# Nanobody Mutations Against an OB-Fold Domain-Containing Protein

The target is an OB-fold domain-containing protein from Pseudonocardia.

Target sequence: MSATTAPDSGPWLPDITWPILEAFWAAAREGRLVFPRCTACGRYQWYPQAMCPACRAMAFEWDEVRREGYVFSHTTLRRSFVPGEDGEQARHIVLVKFVHVPGVTLVTNVRGDMAPRVDLRARIAFDQVAPGVSLPVSELFED

Starting nanobody, the first parent, with residues numbered sequentially along the chain: DVQLVESGGGLVQPGGSLRLSCAASESTFSNYPMAWYRQGPGEQRELVAVILLAGSTYYADSVKGRFTISRDNAKNMVYLLMSNLRPEDTAVYYCNRQEEGPWGQGTQVTVSS

Co-folded model of the target and the binder:
């Protein structure tokens, strides 16, 4: 198994024991999107590291940000085993960027039926996939 | 490696119009979202407008309806058409790849009676 676990596990579950991410998962449980910001130079980063890659400072604060972004890139995974019909289920994955949070790219599944397209608007929501674990997902919409 | 050169600024009266231009030195220009920023005297640089990869745009509330961002990928150009200019629009204007990268020298826009 290269990426996902057993059939009943659903989406990949994060390592919630990693302390640097505790603030992210705590906010996700409350439906809030937060990203780490270096207190020395003000740059956001995702995925967080102990040292700021721009200025090498080691202090971060977690800011709540607006949950609206846009699709920067996307891919579609299709099941190709349906004989005689094209009635396959497509699973869309989007790379979401945020106009007001430069330097952050968030990877999510798409919630709902809208097919992704570059520049499409995305609102980050959170799906509870296990007790105490809420994963970010994207709801896509037109302006 | 990427150089961004802003031009088209100047002195205009309130209510006037200007078109700013941003020339990029690299032919892969079309692979980046592009943005205009501005910085007034003693102020922090603020985002003004963004144009995304497929042409969708975003504007700061203070300029929405008055400013139009556009791009010409064949010429590696980004433009900012500014209409109905106000004294509050006085600033140095910069273009940049929204994510990061070096800043150009900018182009001064002064709106004054």
């Amino acid at each position: 198994m290269s990426a996902t676990t057993a059939p009943d596990s659903g989406p990949w579950l994060p390592d919630i024991t990693w302390p640097i991410l505790e603030a992210f998962w705590a906010a996700a449980r409350e439906g809030r999107l937060v990203f780490p910001r270096c207190t020395a130079c003000g740059r956001y980063q995702w995925y967080p590291q102990a040292m700021c890659p721009a200025c090498r400072a080691m202090a971060f604060e977690w800011d709540e940000v607006r949950r609206e972004g846009y699709v920067f890139s996307h891919t579609t995974l299709r099941r190709s085993f349906v004989p005689g019909e094209d009635g396959e289920q497509a699973r869309h994955i989007v790379l979401v960027k945020f106009v007001h949070v430069p330097g952050v790219t968030l990877v999510t599944n798409v919630r709902g039926d809208m097919a992704p397209r570059v520049d499409l608007r995305a609102r980050i929501a959170f799906d509870q996939v296990a007790p105490g674990v809420s994963l970010p997902v994207s709801e896509l919409f037109e302006d | 490696d990427v150089q961004l050169v802003e031009s088209g600024g100047g002195l205009v009266q309130p209510g006037g119009s200007l078109r700013l231009s941003c020339a990029a030195s690299e032919s892969t220009f079309s692979n980046y979202p592009m943005a205009w920023y501005r910085q007034g005297p003693g102020e922090q640089r603020e985002l003004v407008a963004v144009i995304l990869l497929a042409g969708s745009t975003y504007y700061a509330d203070s300029v929405k309806g008055r400013f139009t961002i556009s791009r010409d990928n064949a010429k590696n150009m980004v433009y900012l058409l500014m209409s109905n200019l106000r004294p509050e629009d006085t600033a140095v204007y910069y273009c940049n790849r929204q994510e990061e990268g070096p800043w150009g020298q900018g182009t001064q826009v002064t709106v004054s009676s």

Every structure and every effect on binding described here is a computed estimate, plausible perhaps, but not a laboratory measurement.

## L53Y

The L53Y mutant is predicted to be strongly deleterious, so the parent keeps its leucine. L53 sits in CDR2, where its side chain packs against F72 and V118 of the target and its backbone hydrogen-bonds to the target's D119. The model does not place Y53 with confidence, so its new contacts cannot be read. A likely reason for the drop is size: tyrosine is much bulkier than leucine, and the space beside F72 and V118 may not accommodate it.

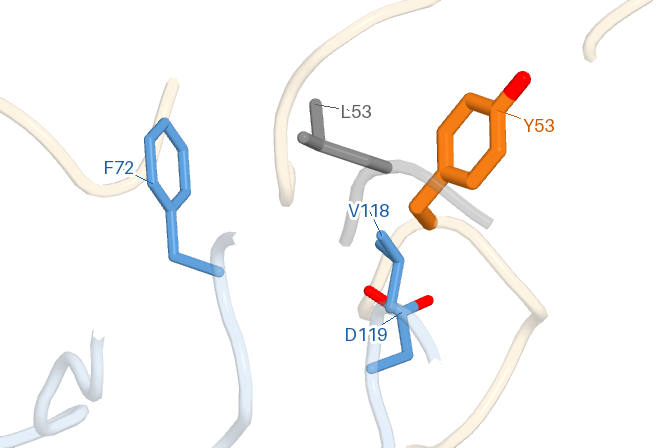
Close-up of L53Y with the old side chain in gray, the new one in orange and target residues F72, V118 and D119 in blue. Throughout, dashed lines are the polar contacts of just the one model drawn; the discussion ignores those that don't recur across predictions.

## Y58F

Y58F is a poorer predicted binder than the parent, and Y58 stays. This CDR2 residue packs on V99 of the target, and so does the phenylalanine that replaces it. The listed contact is therefore unchanged and does not explain the loss. The only chemical difference is the hydroxyl group, so the mutation may cost something by removing that polarity, although no hydrogen bond from it is seen in the parent model.

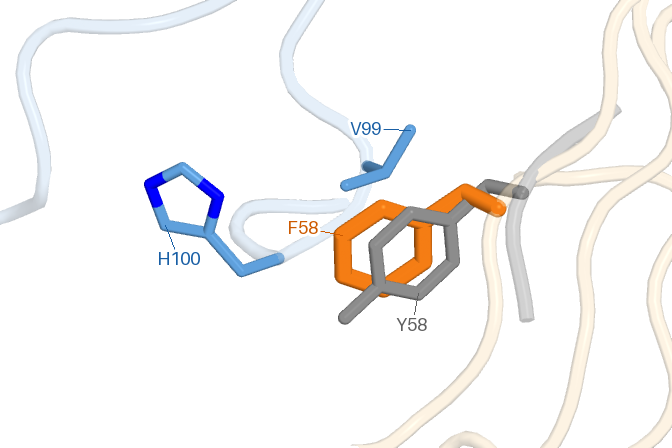
Close-up of Y58F, with target residues V99 and H100.

## A54F

Replacing A54 with phenylalanine is expected to hurt binding badly, and the mutation is not carried forward. A54 lies in the middle of CDR2. Its backbone hydrogen-bonds to the target's D119, and its small side chain packs on the same residue. F54 has no reliably modelled position, so what it touches remains unknown. Alanine is tiny and phenylalanine is large, which suggests that there is little spare room this close to D119.

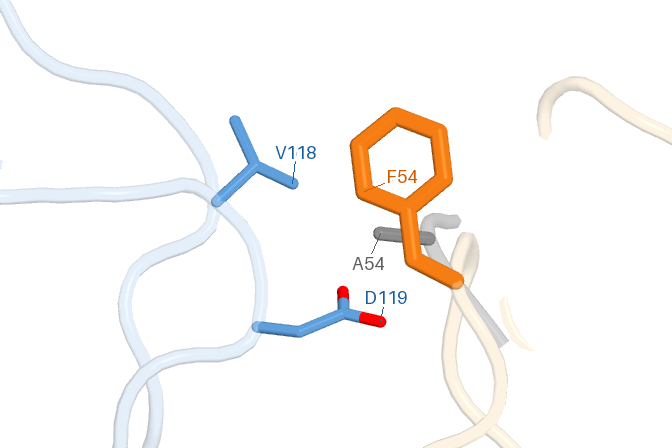
Close-up of A54F, with target residues V118 and D119.

## L52N

With L52N, the modelled interaction gets much weaker, and the parent is unchanged. In the parent, L52 of CDR2 packs on two target residues, Y70 and D119. The prediction gives no trustworthy placement for N52. Asparagine is polar where leucine is greasy, so it is probably a poor substitute for a side chain that rests partly on the aromatic Y70.

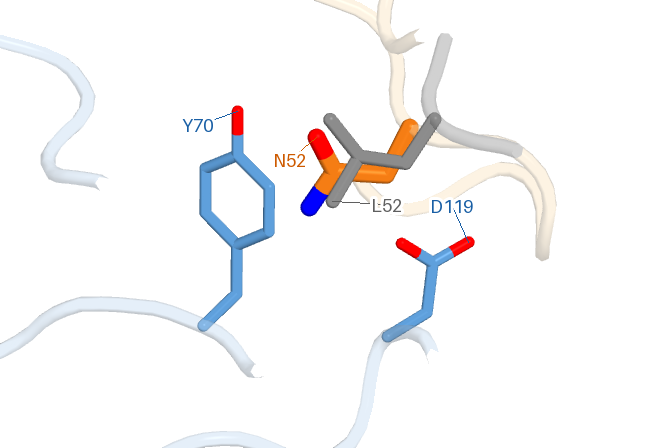
Close-up of L52N, with target residues Y70 and D119.

## S56R

The S56R mutant ranks higher than the parent in predicted binding and becomes the new parent. S56, also in CDR2, makes two kinds of hydrogen bond to the target's D119, one through its backbone and one through its side chain, and packs on it too. R56 keeps the backbone hydrogen bond and the packing, gives up the side-chain hydrogen bond, and extends to pack on R121 of the target. The gain plausibly comes from charge and reach: arginine is positive, D119 is negative, and the longer side chain covers more of the surface. Its contact with R121, another positive residue, is unlikely to be helped by charge.

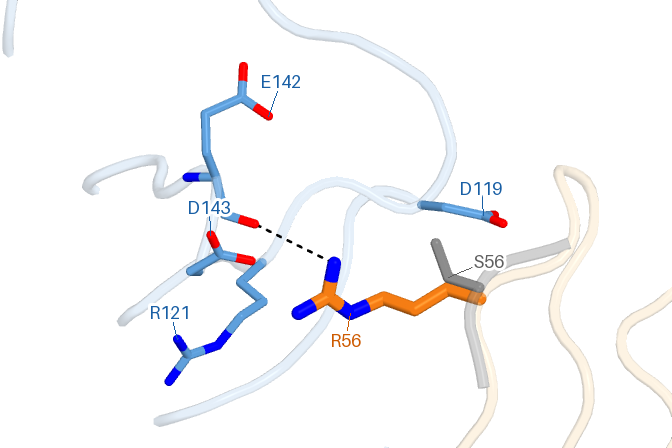
Close-up of S56R, with target residues D119, R121, E142 and D143.

## R56H

R56H is predicted to be deleterious relative to the new parent, so arginine stays at position 56. The parent's R56 has a backbone hydrogen bond to D119 and packs on both D119 and R121 of the target. H56 retains only the packing on D119. Histidine is shorter than arginine and carries a full positive charge much less often, so it probably offers the acidic D119 less while also failing to reach R121.

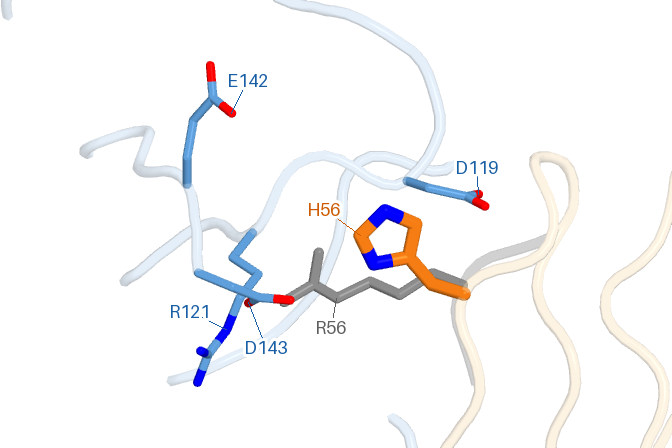
Close-up of R56H, with target residues D119, R121, E142 and D143.

## L52F

The L52F mutant is a far poorer predicted binder, and L52 is retained. This position packs on the target's Y70 and D119, and the model cannot settle on a position for F52. Unlike the asparagine tried here before, phenylalanine is hydrophobic, so greasiness alone does not seem to be enough. The larger aromatic ring may simply be too big for the space that leucine fills.

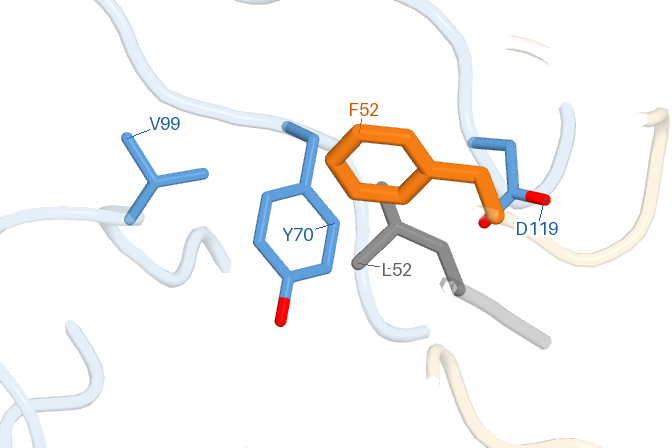
Close-up of L52F, with target residues Y70, V99 and D119.

## G55P

G55P is expected to hurt the interaction severely, and the parent carries on with glycine. G55 belongs to the run of CDR2 residues facing D119 of the target, and it contributes through a backbone hydrogen bond to that residue. No dependable pose emerges for P55. Glycine has no side chain, whereas proline adds a bulky ring, so crowding at this close approach is a reasonable suspicion.

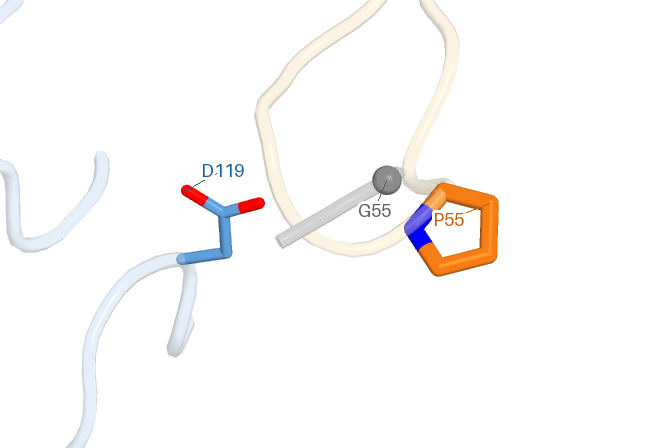
Close-up of G55P, with target residue D119.

## L53F

At position 53, the mutation to phenylalanine makes the modelled interaction much weaker, and leucine remains in the parent. L53 packs on the target's F72 and V118 and hydrogen-bonds to D119 through its backbone. F53 keeps only the packing on V118, while the nanobody's own Y32 moves into contact with F72. That replacement contact does not rescue the predicted binding. Since phenylalanine lacks tyrosine's hydroxyl and still fails, the bulk of an aromatic ring is the more likely problem here than added polarity.

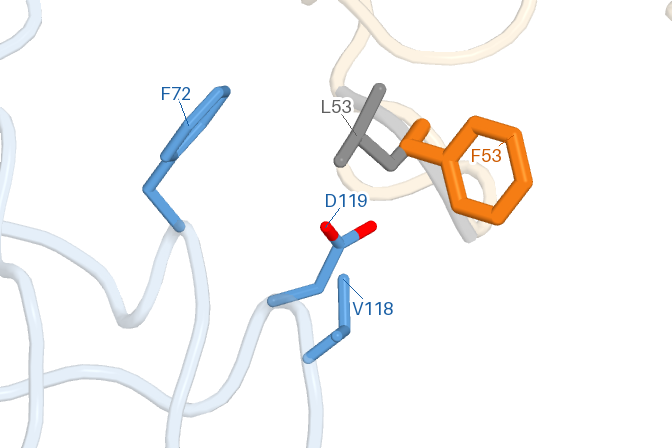
Close-up of L53F, with target residues F72, V118 and D119.

## Q98I

The Q98I mutant ranks far lower in predicted binding, and Q98 is kept. This CDR3 glutamine is a busy residue in the current parent: its side chain hydrogen-bonds to the target's Y70 and to the backbone of V99, and it also packs on V99. I98 is not placed with any confidence. Isoleucine could offer hydrophobic packing, but its side chain cannot form hydrogen bonds, which probably accounts for much of the loss.

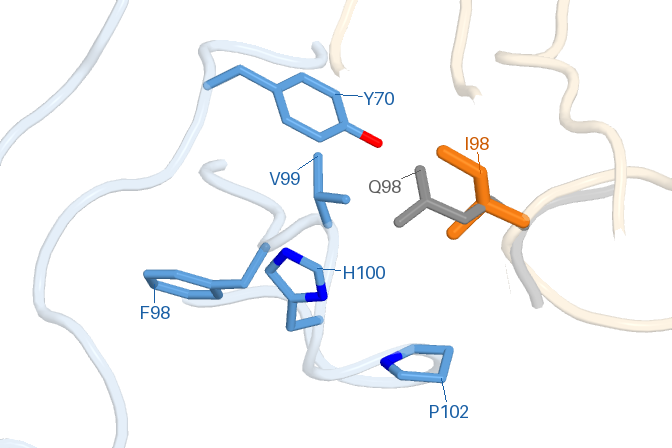
Close-up of Q98I, with target residues Y70, F98, V99, H100 and P102.

## E100G

E100G is predicted to be beneficial, and it joins S56R in the new parent. In the starting model, E100 of CDR3 forms a salt bridge with R43 of the target, but in the parent carrying R56 it only packs on that residue. G100 has no side chain to pack and instead makes a backbone hydrogen bond to R43. Giving up a negative charge beside a positive residue looks unpromising on paper. The improvement suggests that glycine's small size, which allows a close backbone contact, matters more here.

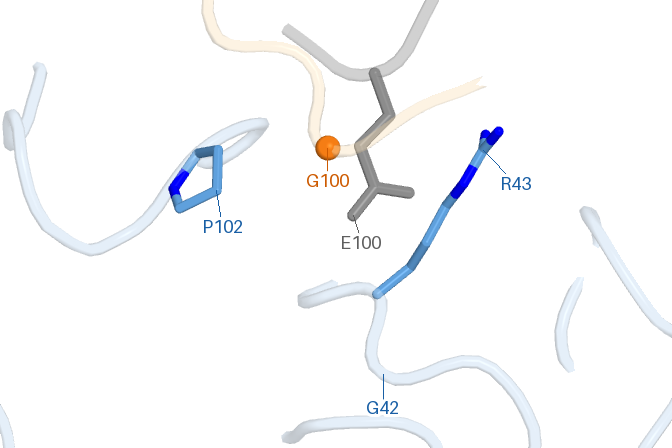
Close-up of E100G, with target residues G42, R43 and P102.

## P33V

The P33V mutant is a poorer predicted binder, and P33 stays in the parent. P33 is in CDR1 and packs on the target's Y70 and F72, and V33 packs on the same pair. The differences appear elsewhere: L47, a framework residue, no longer packs on V99 of the target, and Q98 loses a backbone-to-backbone hydrogen bond with the target's G103. These distant losses may contribute to the decline, but the contacts at position 33 itself do not explain it.

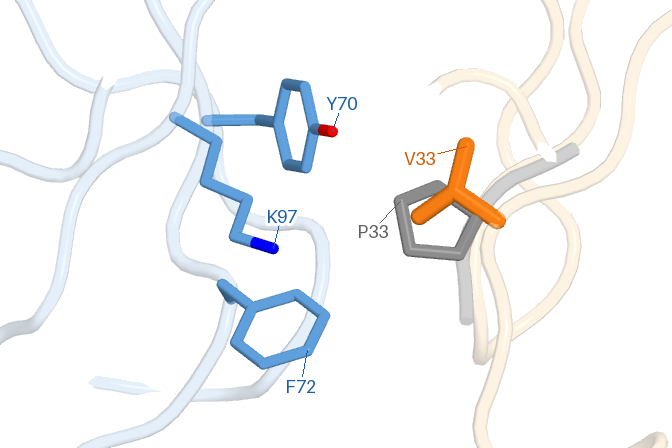
Close-up of P33V, with target residues Y70, F72 and K97.

## E99D

E99D is predicted to be neutral, and with no gain to show for it, the parent keeps glutamate. E99 of CDR3 makes only slight contact with K97, P102 and G103 of the target. D99 is equally peripheral, grazing R43, P102 and G103. The two side chains share a negative charge and differ by a small step in length, which fits the lack of effect. L47 again loses its packing on V99, this time without a predicted penalty, so that contact alone is a weak explanation for the result with P33V.

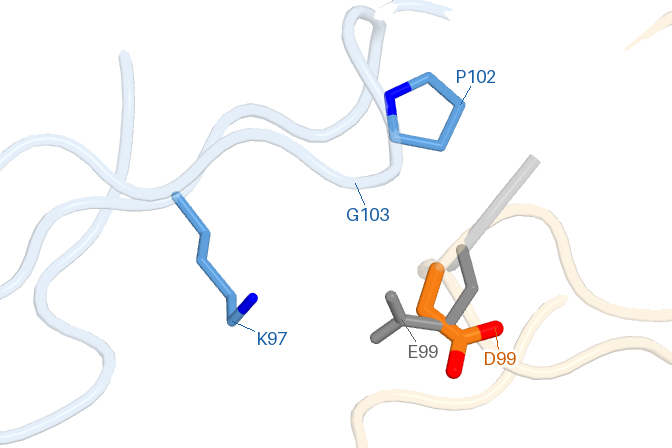
Close-up of E99D, with target residues K97, P102 and G103.

## G100S

Changing G100 to serine is expected to hurt, so the glycine introduced earlier remains. G100 reaches the target's R43 through a backbone hydrogen bond. S100 packs on R43 but no longer makes that bond. Serine is small, yet even this modest side chain appears to be enough to disturb the arrangement, in line with the gain seen when glutamate gave way to glycine.

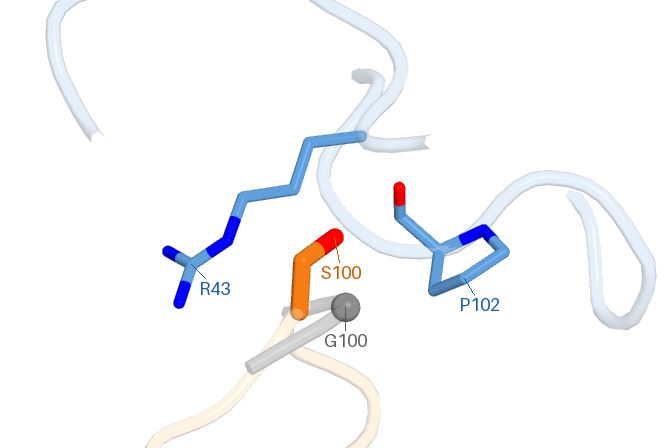
Close-up of G100S, with target residues R43 and P102.

## P33K

The P33K mutant is predicted to be strongly deleterious, and proline is retained. P33 packs on two aromatic target residues, Y70 and F72, and the model offers no confident position for K33. Lysine is long and positively charged, so it is probably badly matched to a spot where a compact, nonpolar residue rests on aromatic rings.

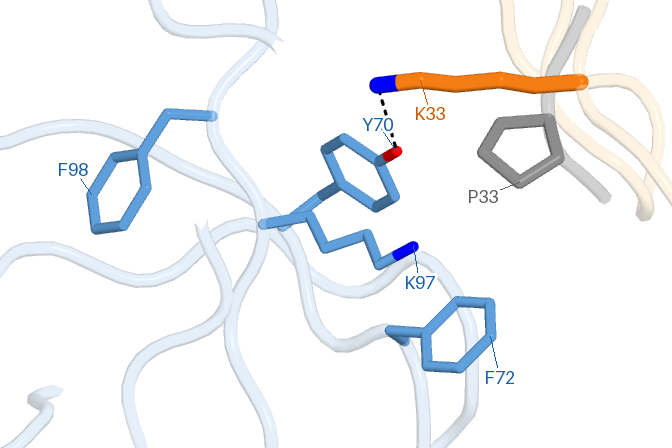
Close-up of P33K, with target residues Y70, F72, K97 and F98.

## N31Q

N31Q leaves the predicted binding essentially unchanged, and the parent keeps asparagine. N31 lies in CDR1 at the margin of the interface, with no more than a glancing contact with the target's F72. Q31 has the same marginal contact. Glutamine carries the same polar amide on a slightly longer side chain, so a neutral result is unsurprising.

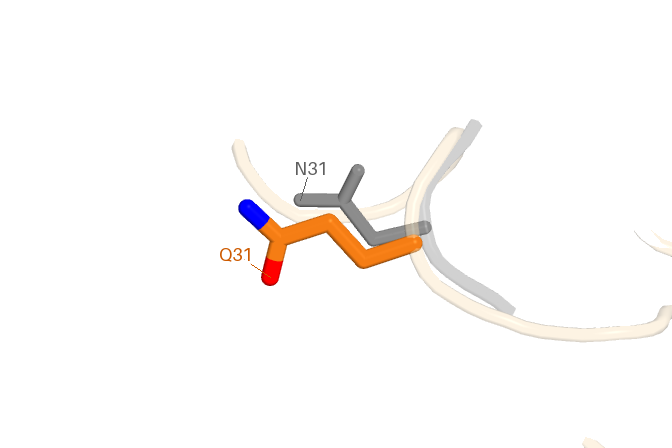
Close-up of N31Q, where no target residue is close enough to be drawn.

## N31G

The N31G mutant ranks lower than the parent in predicted binding, and N31 stays. G31 touches F72 of the target as lightly as asparagine does, so the contacts give no reason for the decline. Glycine does remove the polar amide that asparagine and glutamine share, and that loss may matter in some way the contact list does not capture.

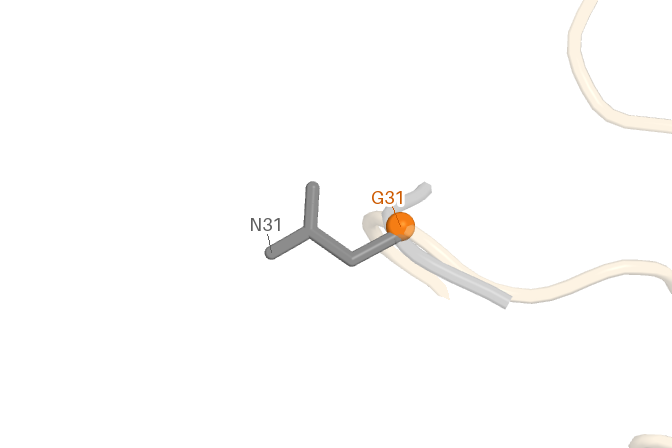
Close-up of N31G, where no target residue is close enough to be drawn.

## The final design

The best design carries two mutations, S56R and E100G. It is predicted to bind far better than the starting nanobody, with each mutation improving on its own parent. Confidence in its modelled interface is moderate.

Final nanobody sequence: DVQLVESGGGLVQPGGSLRLSCAASESTFSNYPMAWYRQGPGEQRELVAVILLAGRTYYADSVKGRFTISRDNAKNMVYLLMSNLRPEDTAVYYCNRQEGGPWGQGTQVTVSS

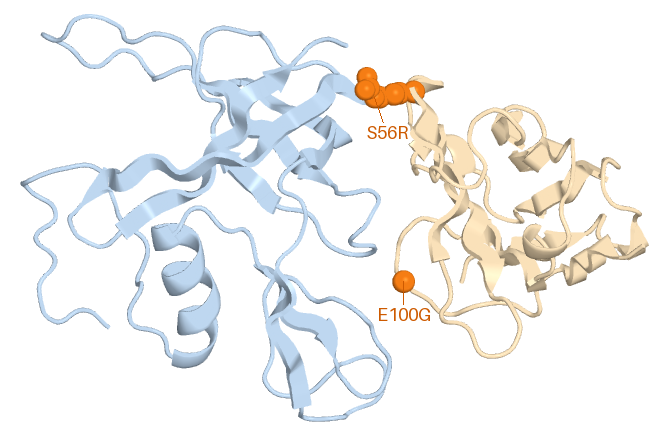
The whole final complex, with the target in pale blue, the nanobody in pale orange and the side chains that differ from the start as orange spheres.

## What this target wants from a binder

The predictions favor a CDR2 that lies close to D119 of the target. Positions 53 to 56 all make backbone hydrogen bonds to it in the final model. Leucine is preferred at 52 and 53: both positions reject phenylalanine, 52 also rejects asparagine, and 53 also rejects tyrosine. Positions 54 and 55 are best kept as alanine and glycine, since the bulkier phenylalanine and proline fare very badly there. Position 56 is where a long, positively charged side chain pays off, with arginine ahead of both serine and histidine.

Around this center, a compact nonpolar residue suits position 33, next to Y70 and F72. Proline beats valine there, and lysine is much worse. Position 58 favors tyrosine over phenylalanine, for reasons the contacts leave open. In CDR3, position 98 calls for a side chain that can both hydrogen-bond and pack near V99, as glutamine does. Position 100 favors glycine beside R43, ahead of glutamate and serine.

The edges are more forgiving, but not entirely free. Glutamate and aspartate are interchangeable at 99, as are asparagine and glutamine at 31, though glycine at 31 is predicted to cost something. For this target, the main things to avoid are extra bulk in CDR2 at positions 52 to 55, charge against the aromatic patch at 33, and the loss of hydrogen-bonding ability at 98.